User: Which surface of the barley phytepsin saposin B-type domain does this antibody Fv cover?

Target: VVSQECKTIVSQYGQQILDLLLAETQPKKICSQVGLCTFDGTRGVSAGIRSVVDDEPVKSNGLRADPMCSACEMAVVWMQNQLAQNKTQDLILDYVNQLCNRLPSP

Starting design: VH: EVQLVQSGAEVKKPGESLKISCKGSGYDFTDGYIGWVRQMPGKGLEWMGLIIPLWDYTEYSPSFQGQVTISADKSITTAYLQWSSLKASDTAMYYCARLGFVSGEGGDSWGQGTLVTVSS VL: DIVMTQTPLSSPVTLGQPASISCRSSQSLLNSDGKNYLSWLQQRPGQPPRLLIYEASNRASGVPDRFSGSGAGTDFTLKISRVEAEDVGVYYCMQDVYWTATFGGGTKVEIK

Backbone model:
Amino acid sequence: VVSQECKTIVSQYGQQILDLLLAETQPKKICSQVGLCTFDGTRGVSAGIRSVVDDEPVKSNGLRADPMCSACEMAVVWMQNQLAQNKTQDLILDYVNQLCNRLPSP
Amino acid sequence: EVQLVQSGAEVKKPGESLKISCKGSGYDFTDGYIGWVRQMPGKGLEWMGLIIPLWDYTEYSPSFQGQVTISADKSITTAYLQWSSLKASDTAMYYCARLGFVSGEGGDSWGQGTLVTVSS
Amino acid sequence: DIVMTQTPLSSPVTLGQPASISCRSSQSLLNSDGKNYLSWLQQRPGQPPRLLIYEASNRASGVPDRFSGSGAGTDFTLKISRVEAEDVGVYYCMQDVYWTATFGGGTKVEIK
């Protein structure tokens, strides 16, 4: 995961992610719902395929499998933590964008 | 008040295992990361590696990769440094430090240190 | 692998006189957010390190104003305007531009 993918997630998907968190969408489903991961949460095939195949889904173990998916999952965790601290949406987006600046830039 | 409290001093023999702890309090443990720092007797500070508890992500300095294991338990806000087989050269003071994700969050906090003595 | 080079190795100082410590990095510590990720730490005898200065020039809470930091990019300086007995110890520069930190070799400040 690098700074550029992180900033892209915050700038293009940040408000959408926050809206889903405020609507109490399960955090593990957000990145598949916005189309950045092919699996729910840190695992698996999309929800639509899951309703057809009713067996154990494949789990994603790494933030390195897909840079955009990994960046999204990281952003969801960070935003959820900031929401628990009663910060405003604008403050959360700014804070998470600043966290992106600490990631390596190739 | 941010505090990091480390486990007590250890006297061990070569080949023994050891796990020392660093308990954080007074802040959100998932806000920032924990670094482990070695200070050999009479020497400077050496960065060993880190854990980001929020992401359950670890990274090691090259000279410590494969030599130690860093871990954390978010439910008790505690980070760990672990050796499977101690060497006499592991005799040192070990500090944990909390660092912010953003520099303006400041001040790190440092644990009081854990002295590890490894001798026959 | 950002190397931090610190000078001098030892700085014996008369009480009330200034001290100056230099730190040079092998790469710029200026991040894309416009901040220099350089900190100064103080380690008094027998104590853990303590943050003095962050972002090159900002004093940490509770740090006396006789301590000041300056510099940008690759060259940084810590100054103590009037050394007091309690300032004895080893001072380290530290960078954490990315996740992994690295330290300078340390400067021992002592009263002569």

Advisor: It covers a largely hydrophobic helical patch, including target Met74, Val77, Trp78, Tyr95 and Leu99, and continues over Arg102 to the loop at Leu103 and Pro104. Numbering is sequential along each chain. All structures and effects on binding here are computed predictions, not measurements.

User: Is heavy Leu54Phe/Val102Ala with light Trp99Phe likely to harm binding?

Advisor: Yes, it is predicted to be harmful, so the starting design remains our template, the best so far. There, heavy Leu54 rests on target Val77, Trp78 and Asn81, heavy Val102 on target Tyr95, Gln98 and Leu99, and light Trp99 on target Leu103. The variant has no reliable pose, and no single substitution can be blamed.

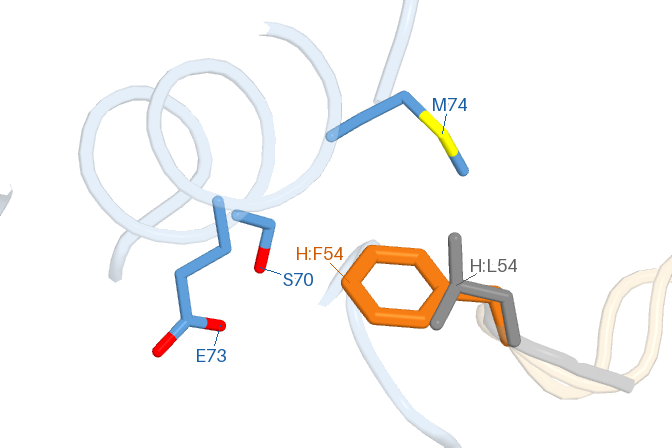
Heavy Leu54Phe, old side chain gray and new orange, with target Ser70, Glu73 and Met74 in blue. Throughout, dashed lines are the polar contacts of just the one model drawn; the text counts only contacts that most of the models share.

User: Does heavy Ser103Tyr improve binding?

Advisor: No, it is predicted to be roughly neutral and is not kept. Serine only grazes target Arg102, whereas tyrosine lies against it and hydrogen-bonds to its backbone. Elsewhere, contacts form with target Arg50 and Asp54, but heavy Lys74 nears the like-charged Arg50, and hydrogen bonds to target Asn81, Gln85 and Tyr95 disappear. Gains and losses may cancel.

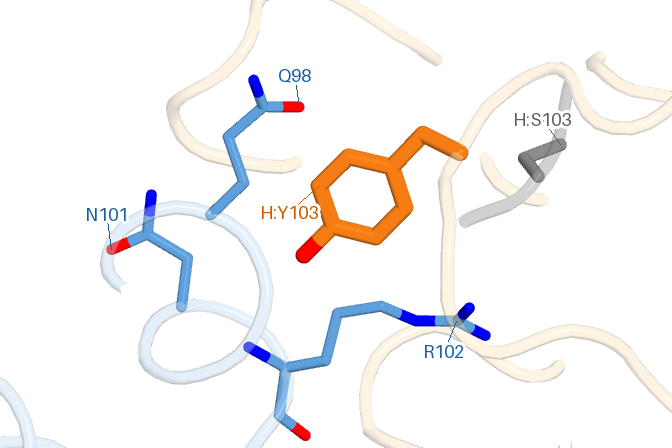
Heavy Ser103Tyr with target Gln98, Asn101 and Arg102.

User: I'm considering ordering heavy Trp55Met/Val102His with light Asp33Val. Is it better or worse than the template?

Advisor: Far worse; predicted binding drops sharply. The template sets heavy Trp55 against target Met74 and light Asp33 against target Asn101. Polar histidine may suit heavy Val102's greasy site poorly, but the new contacts are uncertain.

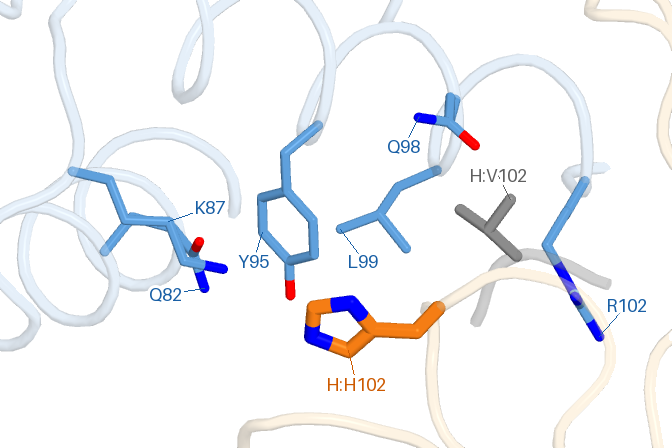
Heavy Val102His with target Tyr95, Gln98, Leu99 and Arg102.

User: Is heavy Asp31Lys/Leu54Val/Phe101Gly likely to be harmful?

Advisor: Yes, severely so in the prediction, with no dependable pose. Heavy Asp31 originally hydrogen-bonds to target Tyr95, while heavy Phe101 covers target Leu99. Reversing a charge, removing a ring and shortening heavy Leu54 could each contribute.

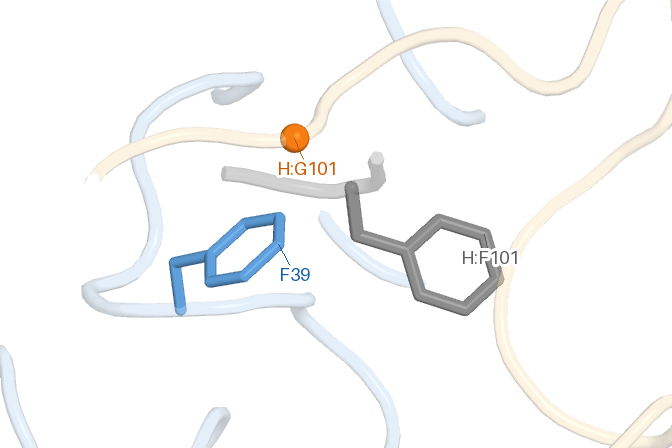
Heavy Phe101Gly with target Phe39.

User: Does heavy Thr30Met with light Val97Leu improve binding?

Advisor: No, modelled binding is about level, and the template stays. Methionine gives up threonine's hydrogen bond to target Asn81, while light Leu97 gains a backbone hydrogen bond to target Arg102 and heavy Gly100 loses one. Heavy Trp55 moves from target Met74 to Val45 and Ile49. It looks like an even trade.

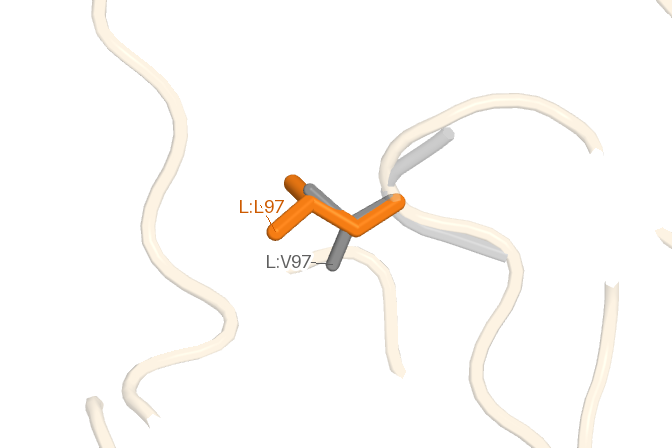
Light Val97Leu, with no target residue near enough to draw.

User: Would light Tyr37Asp bind better or worse?

Advisor: Worse; expected binding drops. The tyrosine lies against target Arg102, and the aspartate variant cannot be placed confidently. A ring's broad face may serve this arginine better than a short acid, despite the attractive charge.

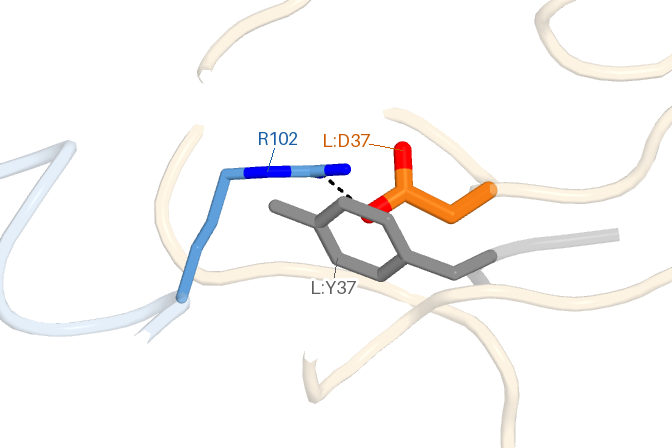
Light Tyr37Asp with target Arg102.

User: Is heavy Thr30Leu with light Tyr37Asn likely to hurt?

Advisor: Yes, a large loss is predicted. Leucine cannot supply threonine's side-chain hydrogen bond to target Asn81, and asparagine lacks the ring that meets target Arg102. The pose is unresolved, but tolerance of methionine at heavy 30 makes the missing ring the likelier cause.

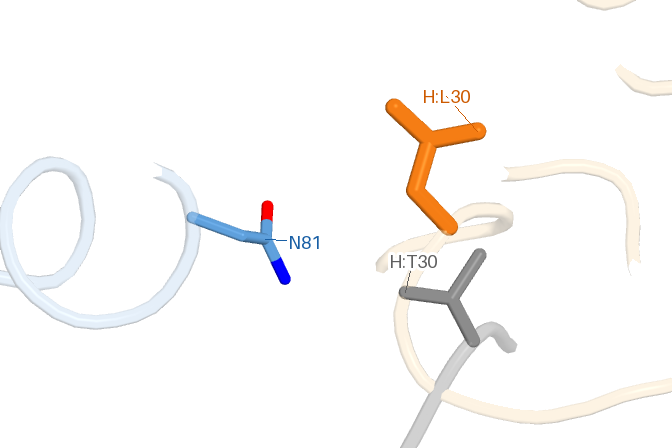
Heavy Thr30Leu with target Asn81.

User: Does light Ser32Asn/Tyr98Leu/Trp99Lys improve binding?

Advisor: No, computed binding is much worse, without a settled pose. Light Ser32 hardly reaches the target, but light Tyr98 and Trp99 both cover target Leu103, the tyrosine also meeting Pro104. Losing both rings and bringing a charge to this nonpolar loop is plausibly costly.

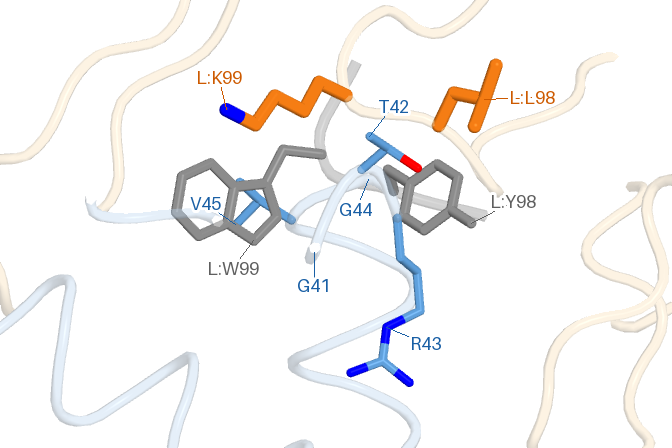
Light Tyr98Leu/Trp99Lys with target Gly41 through Val45.

User: Is heavy Leu54Ala/Phe101Gly a better or worse one to order?

Advisor: Worse; predicted binding falls. Both substitutions remove hydrophobic bulk, from around target Val77 and Trp78 and from target Leu99 respectively. Glycine may also loosen the binder's loop, though no trustworthy pose confirms it.

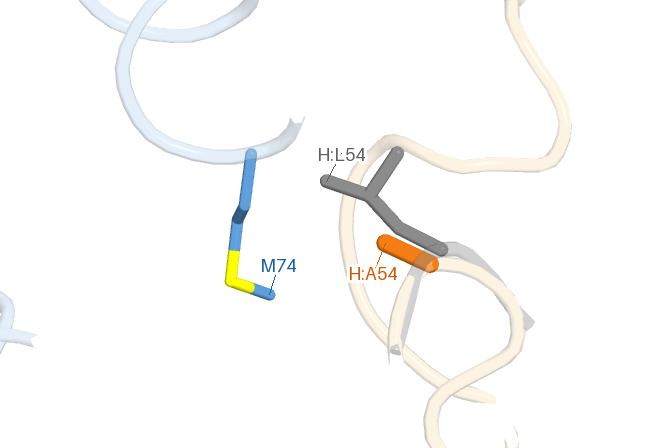
Heavy Leu54Ala with target Met74.

User: Is heavy Tyr33Glu/Leu54Tyr with light Tyr98Asn likely to be harmful?

Advisor: Yes, it is expected to be very harmful. It replaces the tyrosine that hydrogen-bonds to target Arg102, enlarges the leucine against the helix, and removes a ring from target Leu103 and Pro104. The new arrangement is too uncertain to separate these effects.

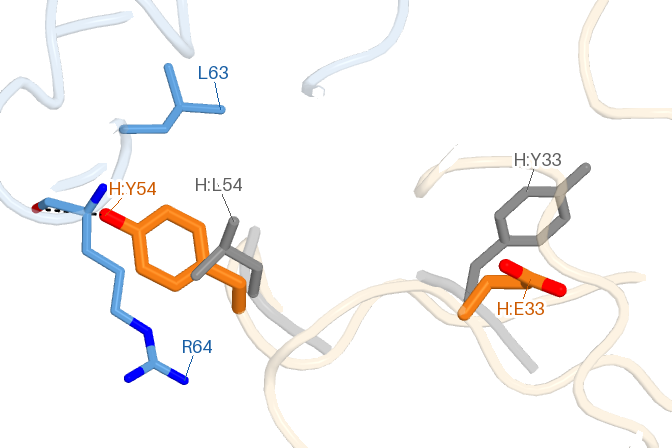
Heavy Tyr33Glu/Leu54Tyr with target Leu63 and Arg64.

User: Does heavy Phe101Asp with light Tyr37Ser help?

Advisor: No, it makes predicted binding far worse. The rings against target Leu99 and Arg102 give way to small polar groups, and no convincing pose emerges. Again, an acid seems a poor replacement for packing.

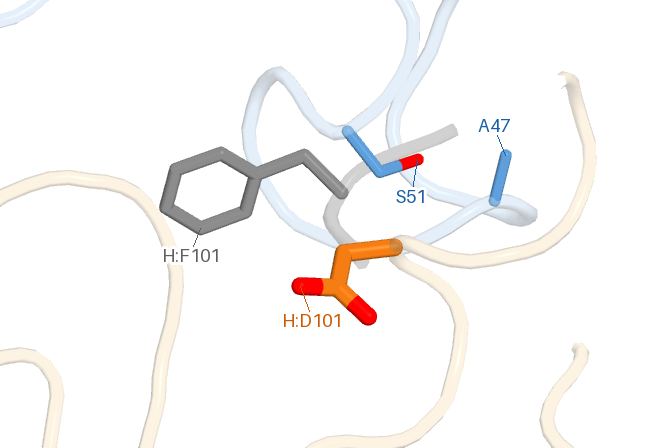
Heavy Phe101Asp with target Ala47 and Ser51.

User: If I order heavy Trp55Ile, should I expect better or worse binding?

Advisor: Better; predicted binding improves, and this becomes the template. Tryptophan leans on target Met74, whereas isoleucine nestles against target Val45, Ile49 and Trp78. Heavy Tyr57 and Thr58 gain contacts with target Arg50, although heavy Gly100 loses its hydrogen bond to target Arg102. A compact, branched hydrophobe may fit here more easily.

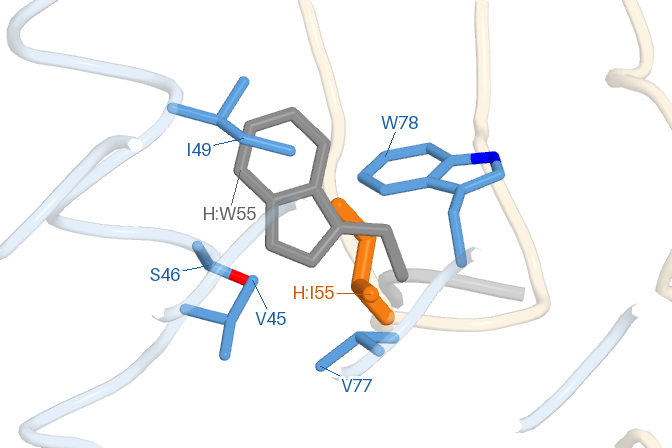
Heavy Trp55Ile with target Val45, Ile49, Val77 and Trp78.

User: Is heavy Leu54Ser/Phe101Trp with light Tyr37Glu likely to damage binding?

Advisor: Yes, the predicted damage is large. In this template, heavy Phe101 touches target Trp78 and Leu99. Tryptophan might crowd that space, while serine and glutamate could forfeit packing on the target's helix and Arg102, but the variant's placement is unreliable.

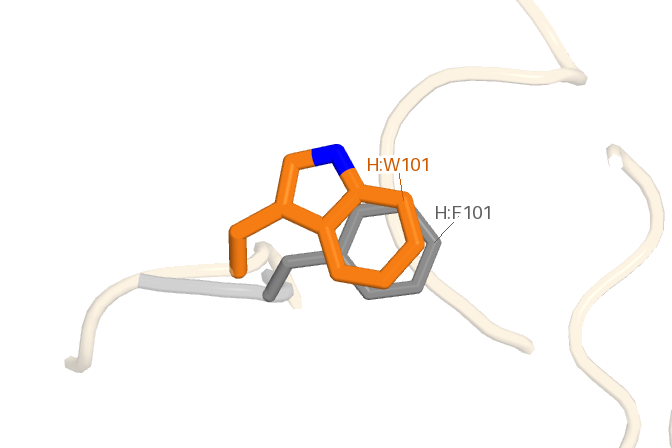
Heavy Phe101Trp, with no target residue within drawing range.

User: Does light Asn31Glu improve binding?

Advisor: No, this substitution alone makes modelled binding much worse. The asparagine sits against target Asn101 and hydrogen-bonds to its backbone. Glutamate is longer, charged and lacks a side-chain donor; without a clear pose, any of these might be responsible.

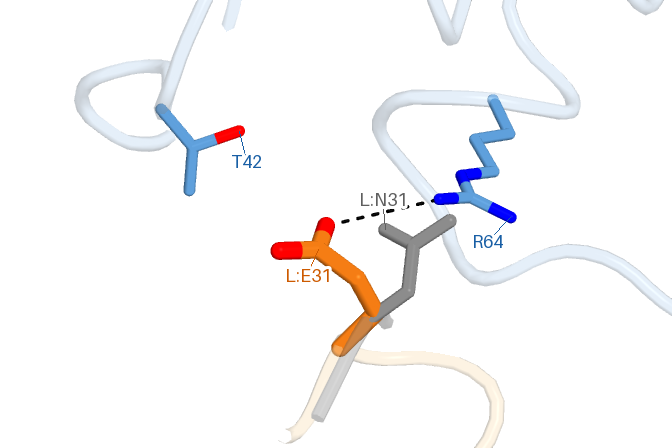
Light Asn31Glu with target Thr42 and Arg64.

User: Does heavy Phe101Leu with light Val97Ile bind better or worse than the template?

Advisor: Better, by prediction, so both join heavy Trp55Ile in the template. Both positions keep their backbone hydrogen bonds to target Arg102, and the leucine still meets target Leu99. Heavy 101 and Leu54 leave target Trp78, while heavy Ile55 gains target Val77. These contacts do not clearly explain the gain, and neither substitution can be credited alone.

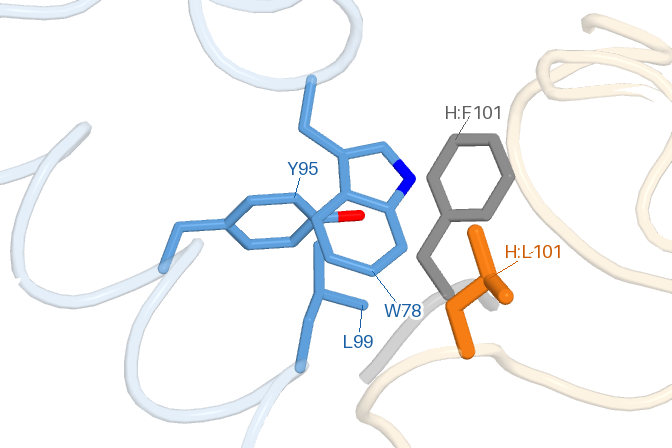
Heavy Phe101Leu with target Trp78, Tyr95 and Leu99.

User: Is heavy Ser103Pro with light Ser32Asp/Trp99Phe likely to be harmful?

Advisor: No, it is predicted to be beneficial, and all three are kept. Proline presses against target Arg102, which serine only brushes. Light Phe99 gives up target Trp78, keeps Arg102 and Leu103, and adds a backbone-to-backbone hydrogen bond with that arginine. Light Asp32 loses serine's hydrogen bond to target Asn101 and has no steady partner.

The pose also shifts: heavy Tyr33, Tyr57 and Glu59 pick up target Arg102, Leu103 and Pro104 respectively, while contacts with target Gln98, Leu99 and the Asn101 backbone lapse. A closer fit around the arginine may explain the combined benefit.

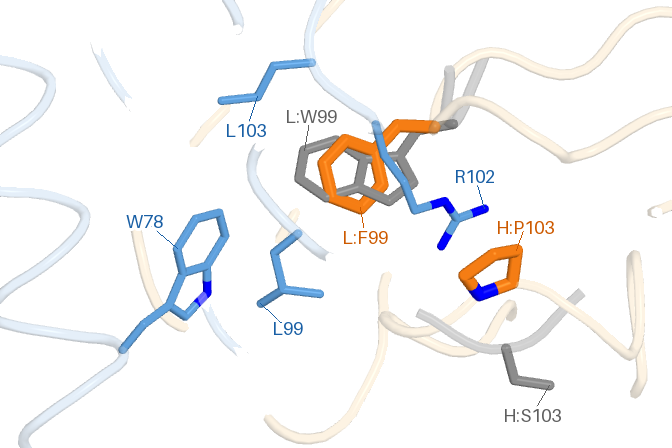
Heavy Ser103Pro and light Trp99Phe with target Trp78, Leu99, Arg102 and Leu103.

User: Which design is best overall?

Advisor: The one carrying heavy Trp55Ile/Phe101Leu/Ser103Pro and light Ser32Asp/Val97Ile/Trp99Phe. It is predicted to bind far better than the start, with a confidently modelled interface.

Final design: VH: EVQLVQSGAEVKKPGESLKISCKGSGYDFTDGYIGWVRQMPGKGLEWMGLIIPLIDYTEYSPSFQGQVTISADKSITTAYLQWSSLKASDTAMYYCARLGLVPGEGGDSWGQGTLVTVSS VL: DIVMTQTPLSSPVTLGQPASISCRSSQSLLNDDGKNYLSWLQQRPGQPPRLLIYEASNRASGVPDRFSGSGAGTDFTLKISRVEAEDVGVYYCMQDIYFTATFGGGTKVEIK

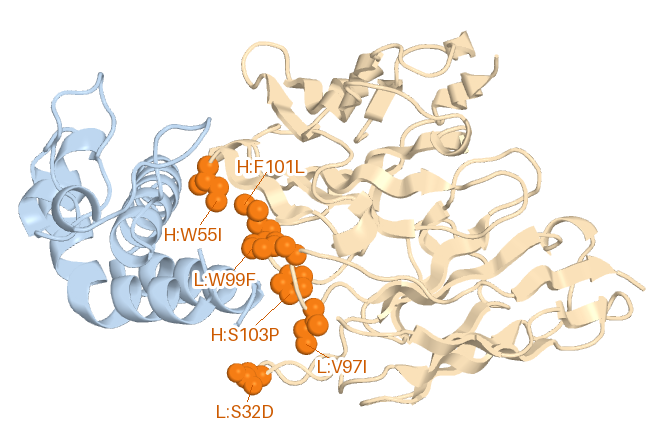
The final complex, target pale blue and binder pale orange, with side chains that differ from the start as orange spheres.

User: What does this target want from a binder?

Advisor: The predictions favor surrounding target Arg102, with a hydrogen bond from heavy Tyr33, backbone hydrogen bonds from heavy Gly100 and Leu101 and light Asp96 and Phe99, and ring packing from heavy Pro103 and light Tyr98 and Phe99.

They also favor medium aliphatic side chains on the target's helices: heavy Leu54 and Ile55 across target Met74, Val77, Trp78 and Asn81, and heavy Val102 on target Tyr95. Aromatics at heavy 57 and light 99 cover target Leu103.

They disfavor light Tyr37Asp and Asn31Glu, each harmful alone, so adding acids near the arginine is no shortcut. Glycine or aspartate at heavy 101, replacing heavy Leu54, and losing the rings at light 98 and 99 also look best avoided, though that evidence comes only from combined substitutions.